Biochemist: How does the starting antibody Fv sit on its target, a DUF6841 domain-containing protein from Chloroflexota?

Target: MNRAQIQAFLERYGQALSTGDLPAIAASWAIPALVLSETGAMAVSTAIQVESFFSQAVTWYHEQGIVATQPQLEQVTPLGERLAAVDVHWASLDKSGVEQASERAHYILHQGDDGQPRIQVALTRTA

Starting design: VH: QVQLQESGAELMKPGASVKLSCKTSGYFSANSLIEWLKQRPGHGLEWVGEIAPGRGIKKYNEKFKGRATFTADTSSNMAYMQLSSLTTEDSAIYYCARIDIGQILSEYYWGQGTSVTVSS VL: DIVMTQSPSSLSVSAGEKVTLSCKSSQSLSYKKYKVNYLAWYQQKPGQAPKLLIYGASIRQSGVPDRFTGSGSGTDFTLTISSVQAEDLAVYYCQNQGPSSKTFGAGTKLELK

In silico complex, binder last:
């Protein structure tokens, strides 16, 4: 899995987030997946779980005038041919292109047998 | 688990104001959302409203508009709810909860509740 | 505001029995692009904070036992406990988690005989 494949994945994920394409958002997660923080772990066990969370997130952002979520790939650390650690800066933009919010995300991406990268682990620095 | 530490019990008189606090163990981001709930004895749960401290966004249940005020101090990871013009109907347990609504899937985490008693 | 109506208001059962709690909303809780329902179930034991059990009408929160099952869609929802245990003594609330209002039902109190 190379940097170009990772960049293309992040752009597709960002587009799905921007448009509220819930099936595409859920397809971007490897299921089962894991969200880790300093205080514990949360299992991501079904596509419906992902869709339910992101339906609320998309609605909340659209109410605030956010229309785009764009990735800035900061770091790729290969961990093998099908694994990479990835650092991303996500920018949330209004209709004028002004950044209203940002989030740094840290992923472990796994490339499946279909050749597609998916989020296997997400690290959060909250809590 | 994520922990939310709420302020201690409050004994108040009618007409007074109370300020409740909710300290979180993690930093607020632009995606952090704090919810406030009310529960009176013998009554169910009521949503008071929410604040997104990193965005300066606040939403209030219409029932509480003009009496409830949400603030936050992002440098100390504190969220606050002030409730003014107290009546005995405001005697309740008040809960805070946090979720981060961003590009990473998240869950709500809850405080233990703060009891407010309003009596003449 | 969307009104949430729960029934019954209280229920007394023996340990090991199956129970079904009803929640009805005055308007559809379906997300308009998908069959995702903005419905949550909470458990509140005496003297404790509410605990989220189910969200999206049917998705168990982390650490919630398999005996708790949420179902339904649109305006009609149920919480089923397949074999009630002593620790399930609580009030159960449903909540509309929609974008404009987050109203709760009045609750169903579950008691053991």
């Amino acid at each position: 899995m190379n940097r170009a494949q990772i960049q293309a994945f992040l752009e597709r994920y960002g587009q799905a987030l921007s448009t509220g394409d819930l099936p595409a958002i859920a397809a971007s997660w490897a299921i089962p997946a894991l969200v880790l923080s300093e205080t514990g772990a949360m299992a991501v066990s079904t596509a419906i779980q992902v869709e339910s969370f992101f339906s609320q997130a998309v609605t909340w952002y659209h109410e605030q005038g956010i229309v785009a979520t764009q990735p800035q790939l900061e770091q790729v650390t290969p961990l093998g041919e099908r694994l990479a650690a990835v650092d991303v800066h996500w920018a949330s933009l209004d209709k004028s292109g002004v950044e209203q919010a940002s989030e740094r995300a840290h992923y472990i991406l796994h490339q499946g047998d279909d050749g597609q990268p998916r989020i296997q682990v997400a690290l959060t620095r909250t809590a | 688990q994520v922990q939310l530490q709420e302020s201690g019990a409050e004994l108040m008189k009618p007409g007074a104001s109370v300020k409740l606090s909710c300290k979180t163990s993690g930093y607020f981001s632009a995606n952090s959302l704090i919810e406030w709930l009310k529960q009176r004895p013998g009554h169910g749960l009521e949503w008071v409203g929410e604040i997104a401290p990193g965005r300066g966004i606040k939403k209030y249940n219409e029932k509480f508009k003009g009496r409830a005020t949400f603030t936050a101090d992002t440098s100390s990871n504190m969220a606050y709810m002030q409730l003014s013009s107290l009546t005995t109907e405001d005697s309740a347990i008040y809960y805070c909860a946090r979720i981060d609504i961003g590009q990473i899937l998240s869950e709500y985490y809850w405080g233990q509740g703060t009891s407010v008693t309003v009596s003449s | 505001d969307i009104v949430m109506t729960q029934s019954p208001s209280s229920l007394s059962v023996s340990a090991g029995e199956k129970v079904t709690l009803s929640c009805k909303s005055s308007q559809s809780l379906s997300y308009k692009k998908y069959k995702v329902n903005y419905l949550a179930w909470y458990q509140q034991k005496p003297g404790q904070a509410p605990k989220l059990l189910i969200y999206g009408a049917s998705i168990r929160q982390s650490g919630v036992p398999d005996r708790f099952t949420g179902s339904g869609s649109g305006t009609d929802f149920t919480l089923t406990i397949s074999s009630v245990q002593a620790e399930d003594l609580a009030v159960y609330y449903c909540q509309n988690q929609g974008p404009s209002s987050k109203t709760f039902g009045a609750g169903t109190k579950l008691e053991l005989k």

Structural biologist: All structures and binding outcomes here are computed predictions, not measurements. With each chain numbered sequentially, heavy-chain CDR-H3 sets Ile104 and Leu105 against a hydrophobic patch including target Trp29, Val35, Phe53 and Phe54. CDR-H2 meets target Trp60, Glu63 and Gln64, while CDR-L1 covers target Leu22 and Pro23.

Biochemist: What happens with heavy-chain A30R/R55D and light-chain Y34M/Y55S?

Structural biologist: That design ranks far lower than the start. Originally, heavy-chain Arg55 hydrogen-bonds to target Gln64, light-chain Tyr55 to target Gln49, and light-chain Tyr34 covers target Leu22 and Pro23. Disrupting these may matter, but the variant has no reliable pose to inspect.

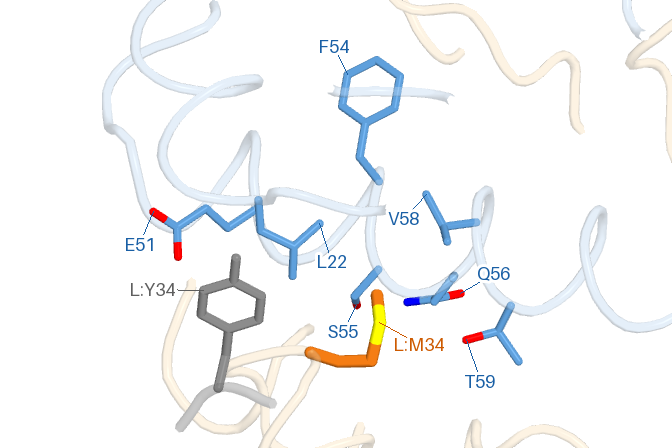
Light-chain Y34M is overlaid on the earlier pose near target Leu22 and Ser55, with the old side chain gray, the new orange and target residues blue. In every panel, a dashed line is a polar contact in that particular model; a bond that most other predictions lack is treated as absent in the text.

Biochemist: And heavy-chain E50D/D100N/G102S?

Structural biologist: They are predicted to impair binding severely. In the starting heavy chain, Asp100 rests against target Thr126, Glu50 grazes target Trp60, and Gly102 lies near target Tyr61 and Glu103. With the new placement uncertain, these modest contacts don't explain the drop.

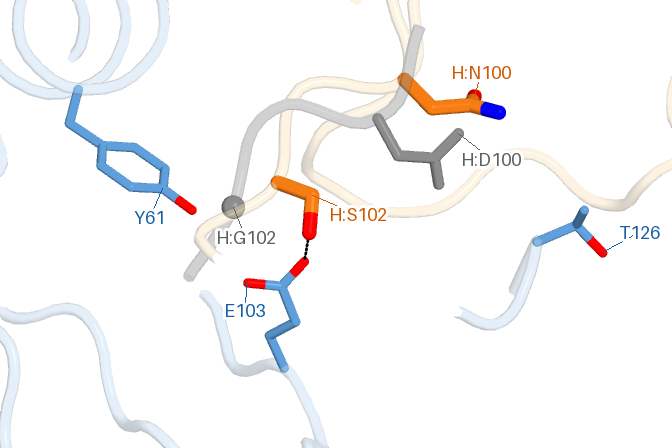
Heavy-chain G102S and D100N are shown with target Tyr61, Glu103 and Thr126.

Biochemist: What about heavy-chain A52Y/I104H/L105F with light-chain Q97N?

Structural biologist: It underperforms badly in silico, and no dependable pose emerges. Heavy-chain Ala52, against target Trp60, becomes much bulkier, and both aliphatic residues on the hydrophobic patch become rings. Crowding or histidine's polarity could be responsible.

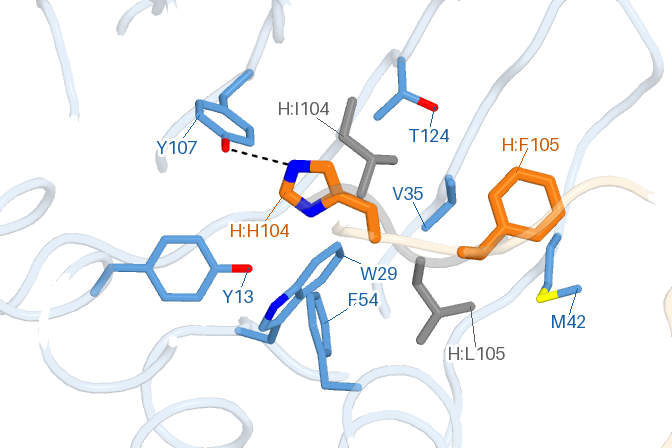
Heavy-chain I104H/L105F appears with target Trp29, Val35, Met42 and Phe54.

Biochemist: How does heavy-chain Y27W/I101L/I104L/S106N fare?

Structural biologist: It ranks far lower, so the start remains the best design so far. Heavy-chain Leu101 keeps target Trp60 and heavy-chain Leu104 spreads across the hydrophobic patch, but the pose shifts. Hydrogen bonds to target Gln64 and Glu103 disappear, suggesting that even conservative mutations can unsettle contacts elsewhere.

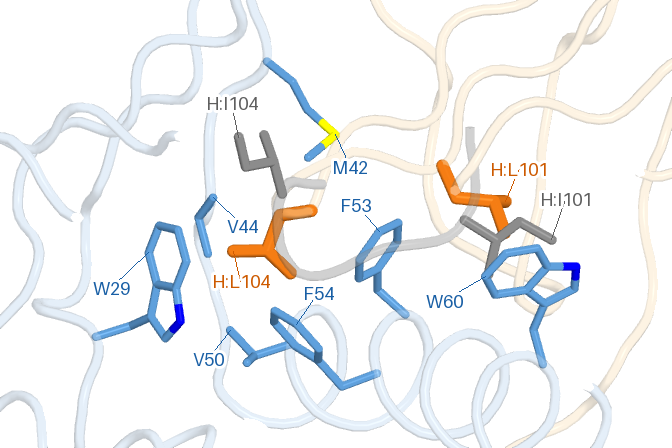
Heavy-chain I101L/I104L is shown near target Trp29, Phe53 and Trp60, with the old binder overlaid on the new pose.

Biochemist: And heavy-chain R55F/G102K?

Structural biologist: This pair ranks higher and carries forward. Heavy-chain Phe55 trades arginine's hydrogen bond for packing against target Trp60, Gln64, Ile66 and Gln100, a surface that plausibly suits a ring. Heavy-chain Lys102 lies against target Glu103, although near the like charge of target Arg125. The pose shifts too, and neither mutation can take sole credit.

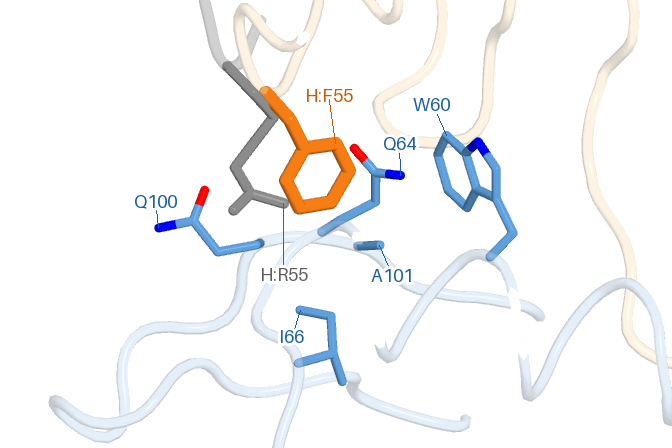
Heavy-chain R55F is shown near target Trp60, Gln64 and Ile66, with the old binder overlaid on the new pose.

Biochemist: What does heavy-chain N31R/I57F do on that background?

Structural biologist: It is expected to hurt considerably. Heavy-chain residue 31, previously in marginal contact, gains a salt bridge to target Glu103 and a hydrogen bond to target Ser92. However, heavy-chain Phe57 only brushes target Gln64, where isoleucine packed. The ring may fit poorly there.

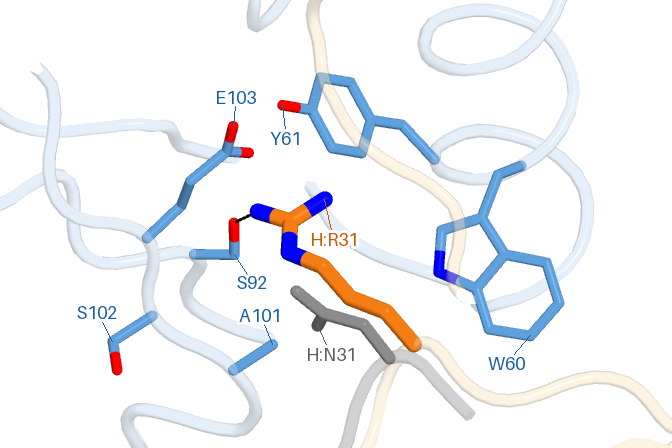
Heavy-chain N31R appears with target Ser92, Ala101 and Glu103.

Biochemist: How about heavy-chain Q103Y/I104T with light-chain V36S?

Structural biologist: That ranks far below the best design so far. Heavy-chain Tyr103 reaches additional target residues, including Leu17, Tyr61 and Thr69, but heavy-chain Thr104 largely lets go of the hydrophobic patch. Light-chain Ser36 swaps valine's packing for a hydrogen bond to target Ser55. The lost nonpolar contact may outweigh the gains.

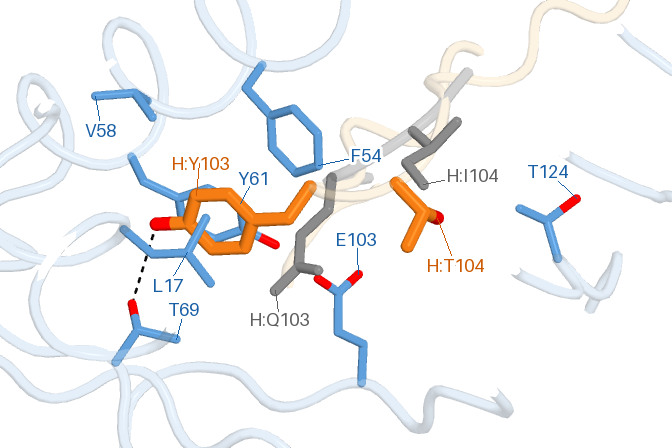
Heavy-chain Q103Y/I104T is drawn with target Leu17, Phe54, Tyr61 and Thr69.

Biochemist: And heavy-chain K59R/I104N?

Structural biologist: The pair is predicted to impair binding sharply. Arginine preserves the charge that paired heavy-chain Lys59 with target Glu63, whereas asparagine puts a polar amide where isoleucine met the hydrophobic patch. The latter seems the likelier problem, though there is no trustworthy pose to confirm it.

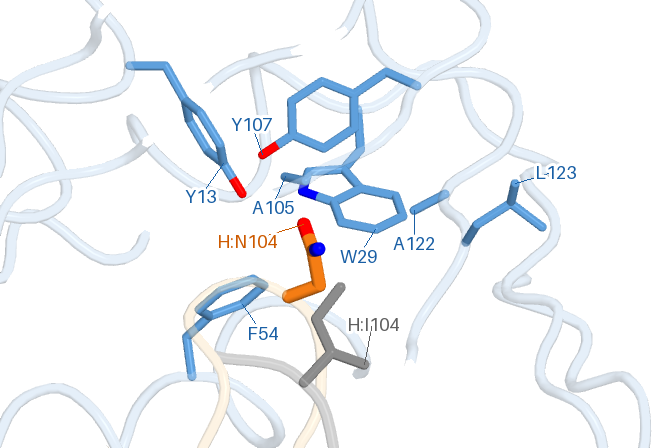
Heavy-chain I104N is shown with target Trp29, Phe54 and Tyr107.

Biochemist: What about heavy-chain N31R/A52S/Q103Y with light-chain S62Y?

Structural biologist: It outperforms the best design so far in silico, and all four mutations stay. Heavy-chain Tyr103 keeps glutamine's backbone hydrogen bond to target Glu103, adds packing against target Leu17, Ala57, Val58 and Tyr61, and hydrogen-bonds to target Thr69. A ring with a polar tip appears well suited there.

Heavy-chain Arg31 hydrogen-bonds to the backbone of target Ser102, light-chain Tyr62 reaches target Thr126, and heavy-chain Ser52 remains peripheral. Both N31R and Q103Y appeared in lower-ranking designs, so their companions evidently matter.

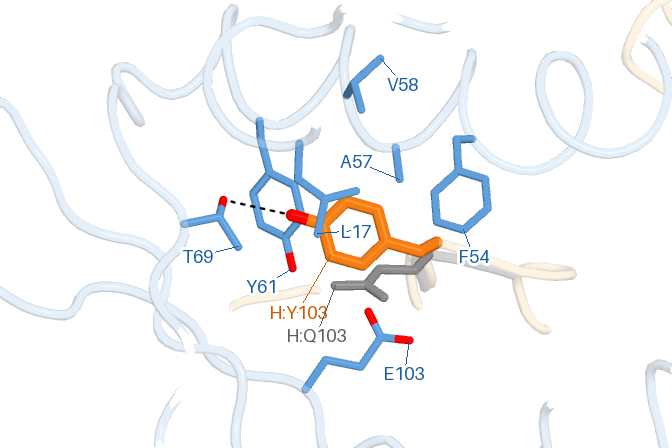
Heavy-chain Q103Y appears among target Leu17, Val58, Tyr61 and Thr69.

Biochemist: What comes of heavy-chain R31L/S52L with light-chain V36Q/Y38S?

Structural biologist: They are expected to hurt substantially. Heavy-chain Leu52 now presses against target Trp60 and Gln64, but heavy-chain Phe55 loses target Trp60 and Ile66, perhaps through competition for space. Light-chain Ser38 also lacks tyrosine's hydrogen bond to target Thr59.

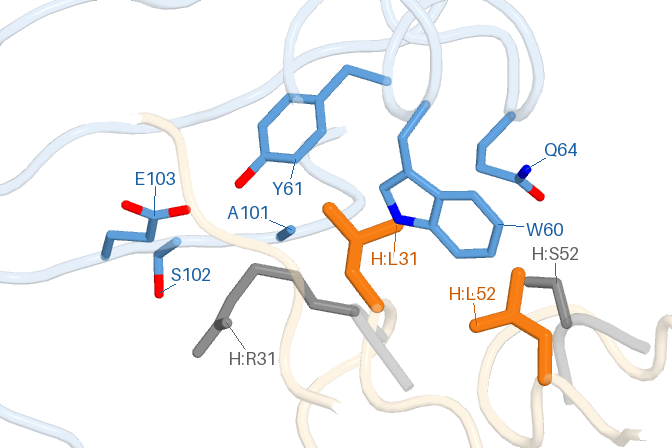
Heavy-chain R31L/S52L is drawn with target Trp60, Tyr61 and Gln64.

Biochemist: And heavy-chain I57F with light-chain Y34V/I59A?

Structural biologist: The design ranks much lower. Heavy-chain Phe57 retains target Gln64 this time, but light-chain Val34 loses target Pro23, and light-chain Ala59 gives up packing against target Gln49, Ser52 and Phe53. The smaller side chains probably leave that surface poorly covered.

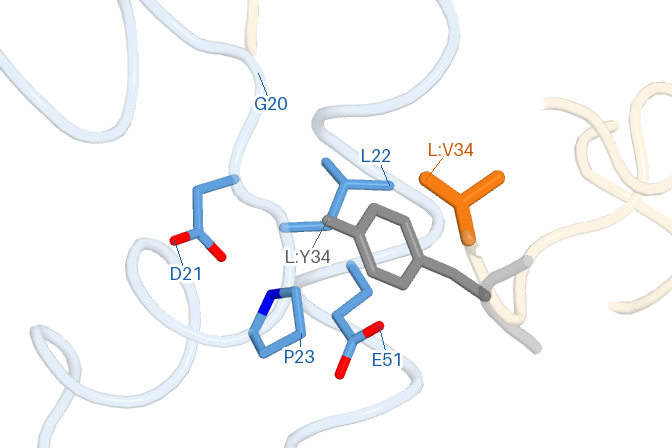
Light-chain Y34V is shown with target Leu22 and Pro23.

Biochemist: How does heavy-chain I104F with light-chain Y34M/Y55H compare?

Structural biologist: It underperforms by a wide margin in silico. Heavy-chain Phe104 keeps isoleucine's partners and adds target Val44, while light-chain Met34 loses target Pro23 and light-chain His55 stays marginal. Light-chain Val36 also leaves target Leu22. Thinner light-chain packing may contribute, but the contacts don't fully explain so large a fall.

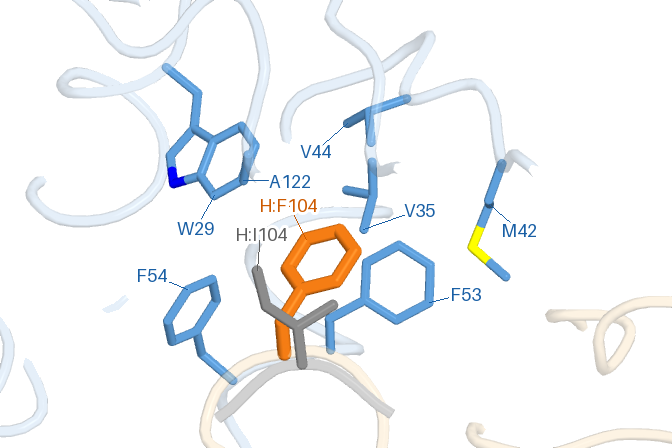
Heavy-chain I104F appears with target Trp29, Val35, Val44 and Phe53.

Biochemist: What about heavy-chain G54H/E107D with light-chain Q97K?

Structural biologist: Together they are predicted to improve binding, and they carry forward. Heavy-chain His54 hydrogen-bonds to target Gln100, where glycine had no stable contact. The shorter heavy-chain Asp107 settles against target Thr126 and Ala127, a region glutamate only skimmed. Light-chain residue 97 still just grazes target Gln56. The new heavy-chain contacts may explain the gain, though none is isolated.

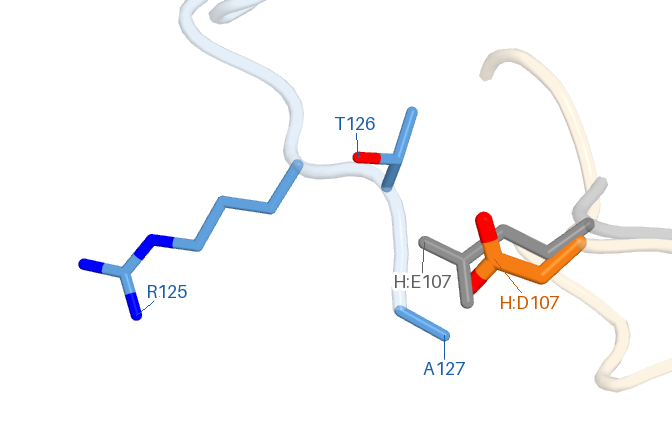
Heavy-chain E107D is drawn with target Arg125, Thr126 and Ala127.

Biochemist: And heavy-chain S52P/F55N/Y103R with light-chain Y55W?

Structural biologist: That combination ranks far lower. Heavy-chain Arg103 gains a salt bridge to target Glu103 but loses target Val58. Heavy-chain Asn55 replaces broad aromatic packing with a hydrogen bond to target Gln64, and heavy-chain His54 releases target Gln100. The new polar contacts apparently cannot compensate.

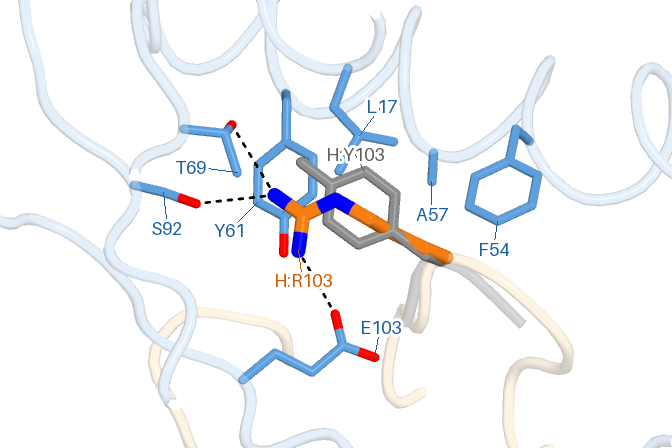
Heavy-chain Y103R is shown with target Tyr61, Thr69, Ser92 and Glu103.

Biochemist: What does heavy-chain S52T/S106Y do?

Structural biologist: It is expected to hurt greatly. Both serines contributed little direct contact, whereas heavy-chain Thr52 engages target Trp60 and Gln64, and heavy-chain Tyr106 engages target Phe53. Yet heavy-chain Arg31 and His54 lose their hydrogen bonds to target Ser102 and Gln100. The added bulk may displace other contacts.

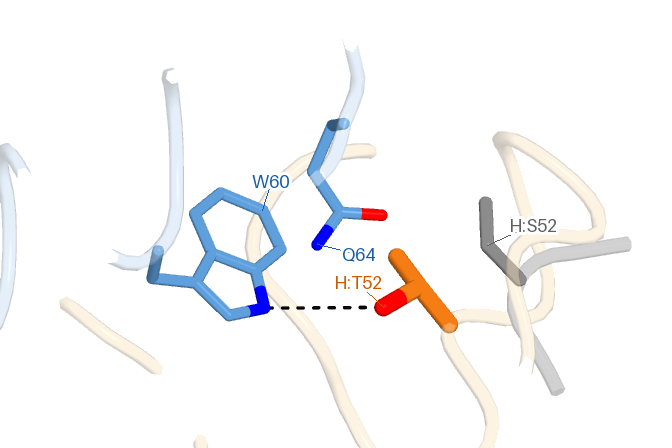
Heavy-chain S52T appears with target Trp60 and Gln64.

Biochemist: How about heavy-chain K59E/S106T with light-chain Y31S/Y62H?

Structural biologist: In silico, it underperforms heavily. Charge reversal at heavy-chain residue 59 removes the salt bridge to target Glu63. Light-chain Ser31 loses target Leu22, and light-chain His62 lacks tyrosine's hydrogen bonds to target Thr124 and the Arg125 backbone. A new hydrogen bond from heavy-chain Thr106 to target Gln56 seems insufficient recompense.

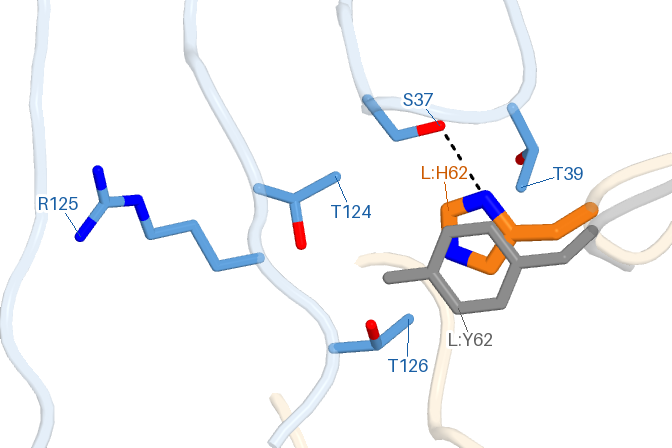
Light-chain Y62H is drawn with target Ser37, Thr124, Arg125 and Thr126.

Biochemist: Which design is best overall?

Structural biologist: The one carrying heavy-chain N31R/A52S/G54H/R55F/G102K/Q103Y/E107D and light-chain S62Y/Q97K. It ranks far higher than the start, with a confidently predicted interface.

Final design: VH: QVQLQESGAELMKPGASVKLSCKTSGYFSARSLIEWLKQRPGHGLEWVGEISPHFGIKKYNEKFKGRATFTADTSSNMAYMQLSSLTTEDSAIYYCARIDIKYILSDYYWGQGTSVTVSS VL: DIVMTQSPSSLSVSAGEKVTLSCKSSQSLSYKKYKVNYLAWYQQKPGQAPKLLIYGASIRQYGVPDRFTGSGSGTDFTLTISSVQAEDLAVYYCQNKGPSSKTFGAGTKLELK

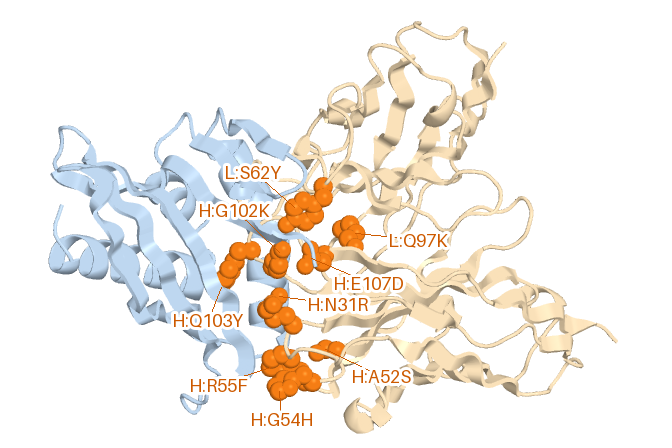
The final complex shows the target in pale blue and the binder in pale orange, with side chains that differ from the start as orange spheres.

Biochemist: So what does this target want from a binder?

Structural biologist: The predictions favor a hydrophobic center with polar contacts around it. On the heavy chain, that means Ile104 against target Trp29, Val35, Phe53 and Phe54, Tyr103 reaching target Thr69, and aromatic Phe55 beside target Trp60. Around them, heavy-chain Arg31 and His54 supply hydrogen bonds, and positive Lys59 pairs with target Glu63.

On the light chain, they favor Tyr31 and Tyr34 over target Leu22, Tyr38 at target Thr59, nonpolar Ile59 against target Phe53, and Tyr62 beside target Thr124.

They disfavor shrinking those light-chain residues, enlarging heavy-chain Ser52 or Ser106, or replacing heavy-chain Ile104, Ile57 or Lys59. Because mutations came in groups, these preferences are inferences, but extra contacts repeatedly fail to pay when established ones are lost.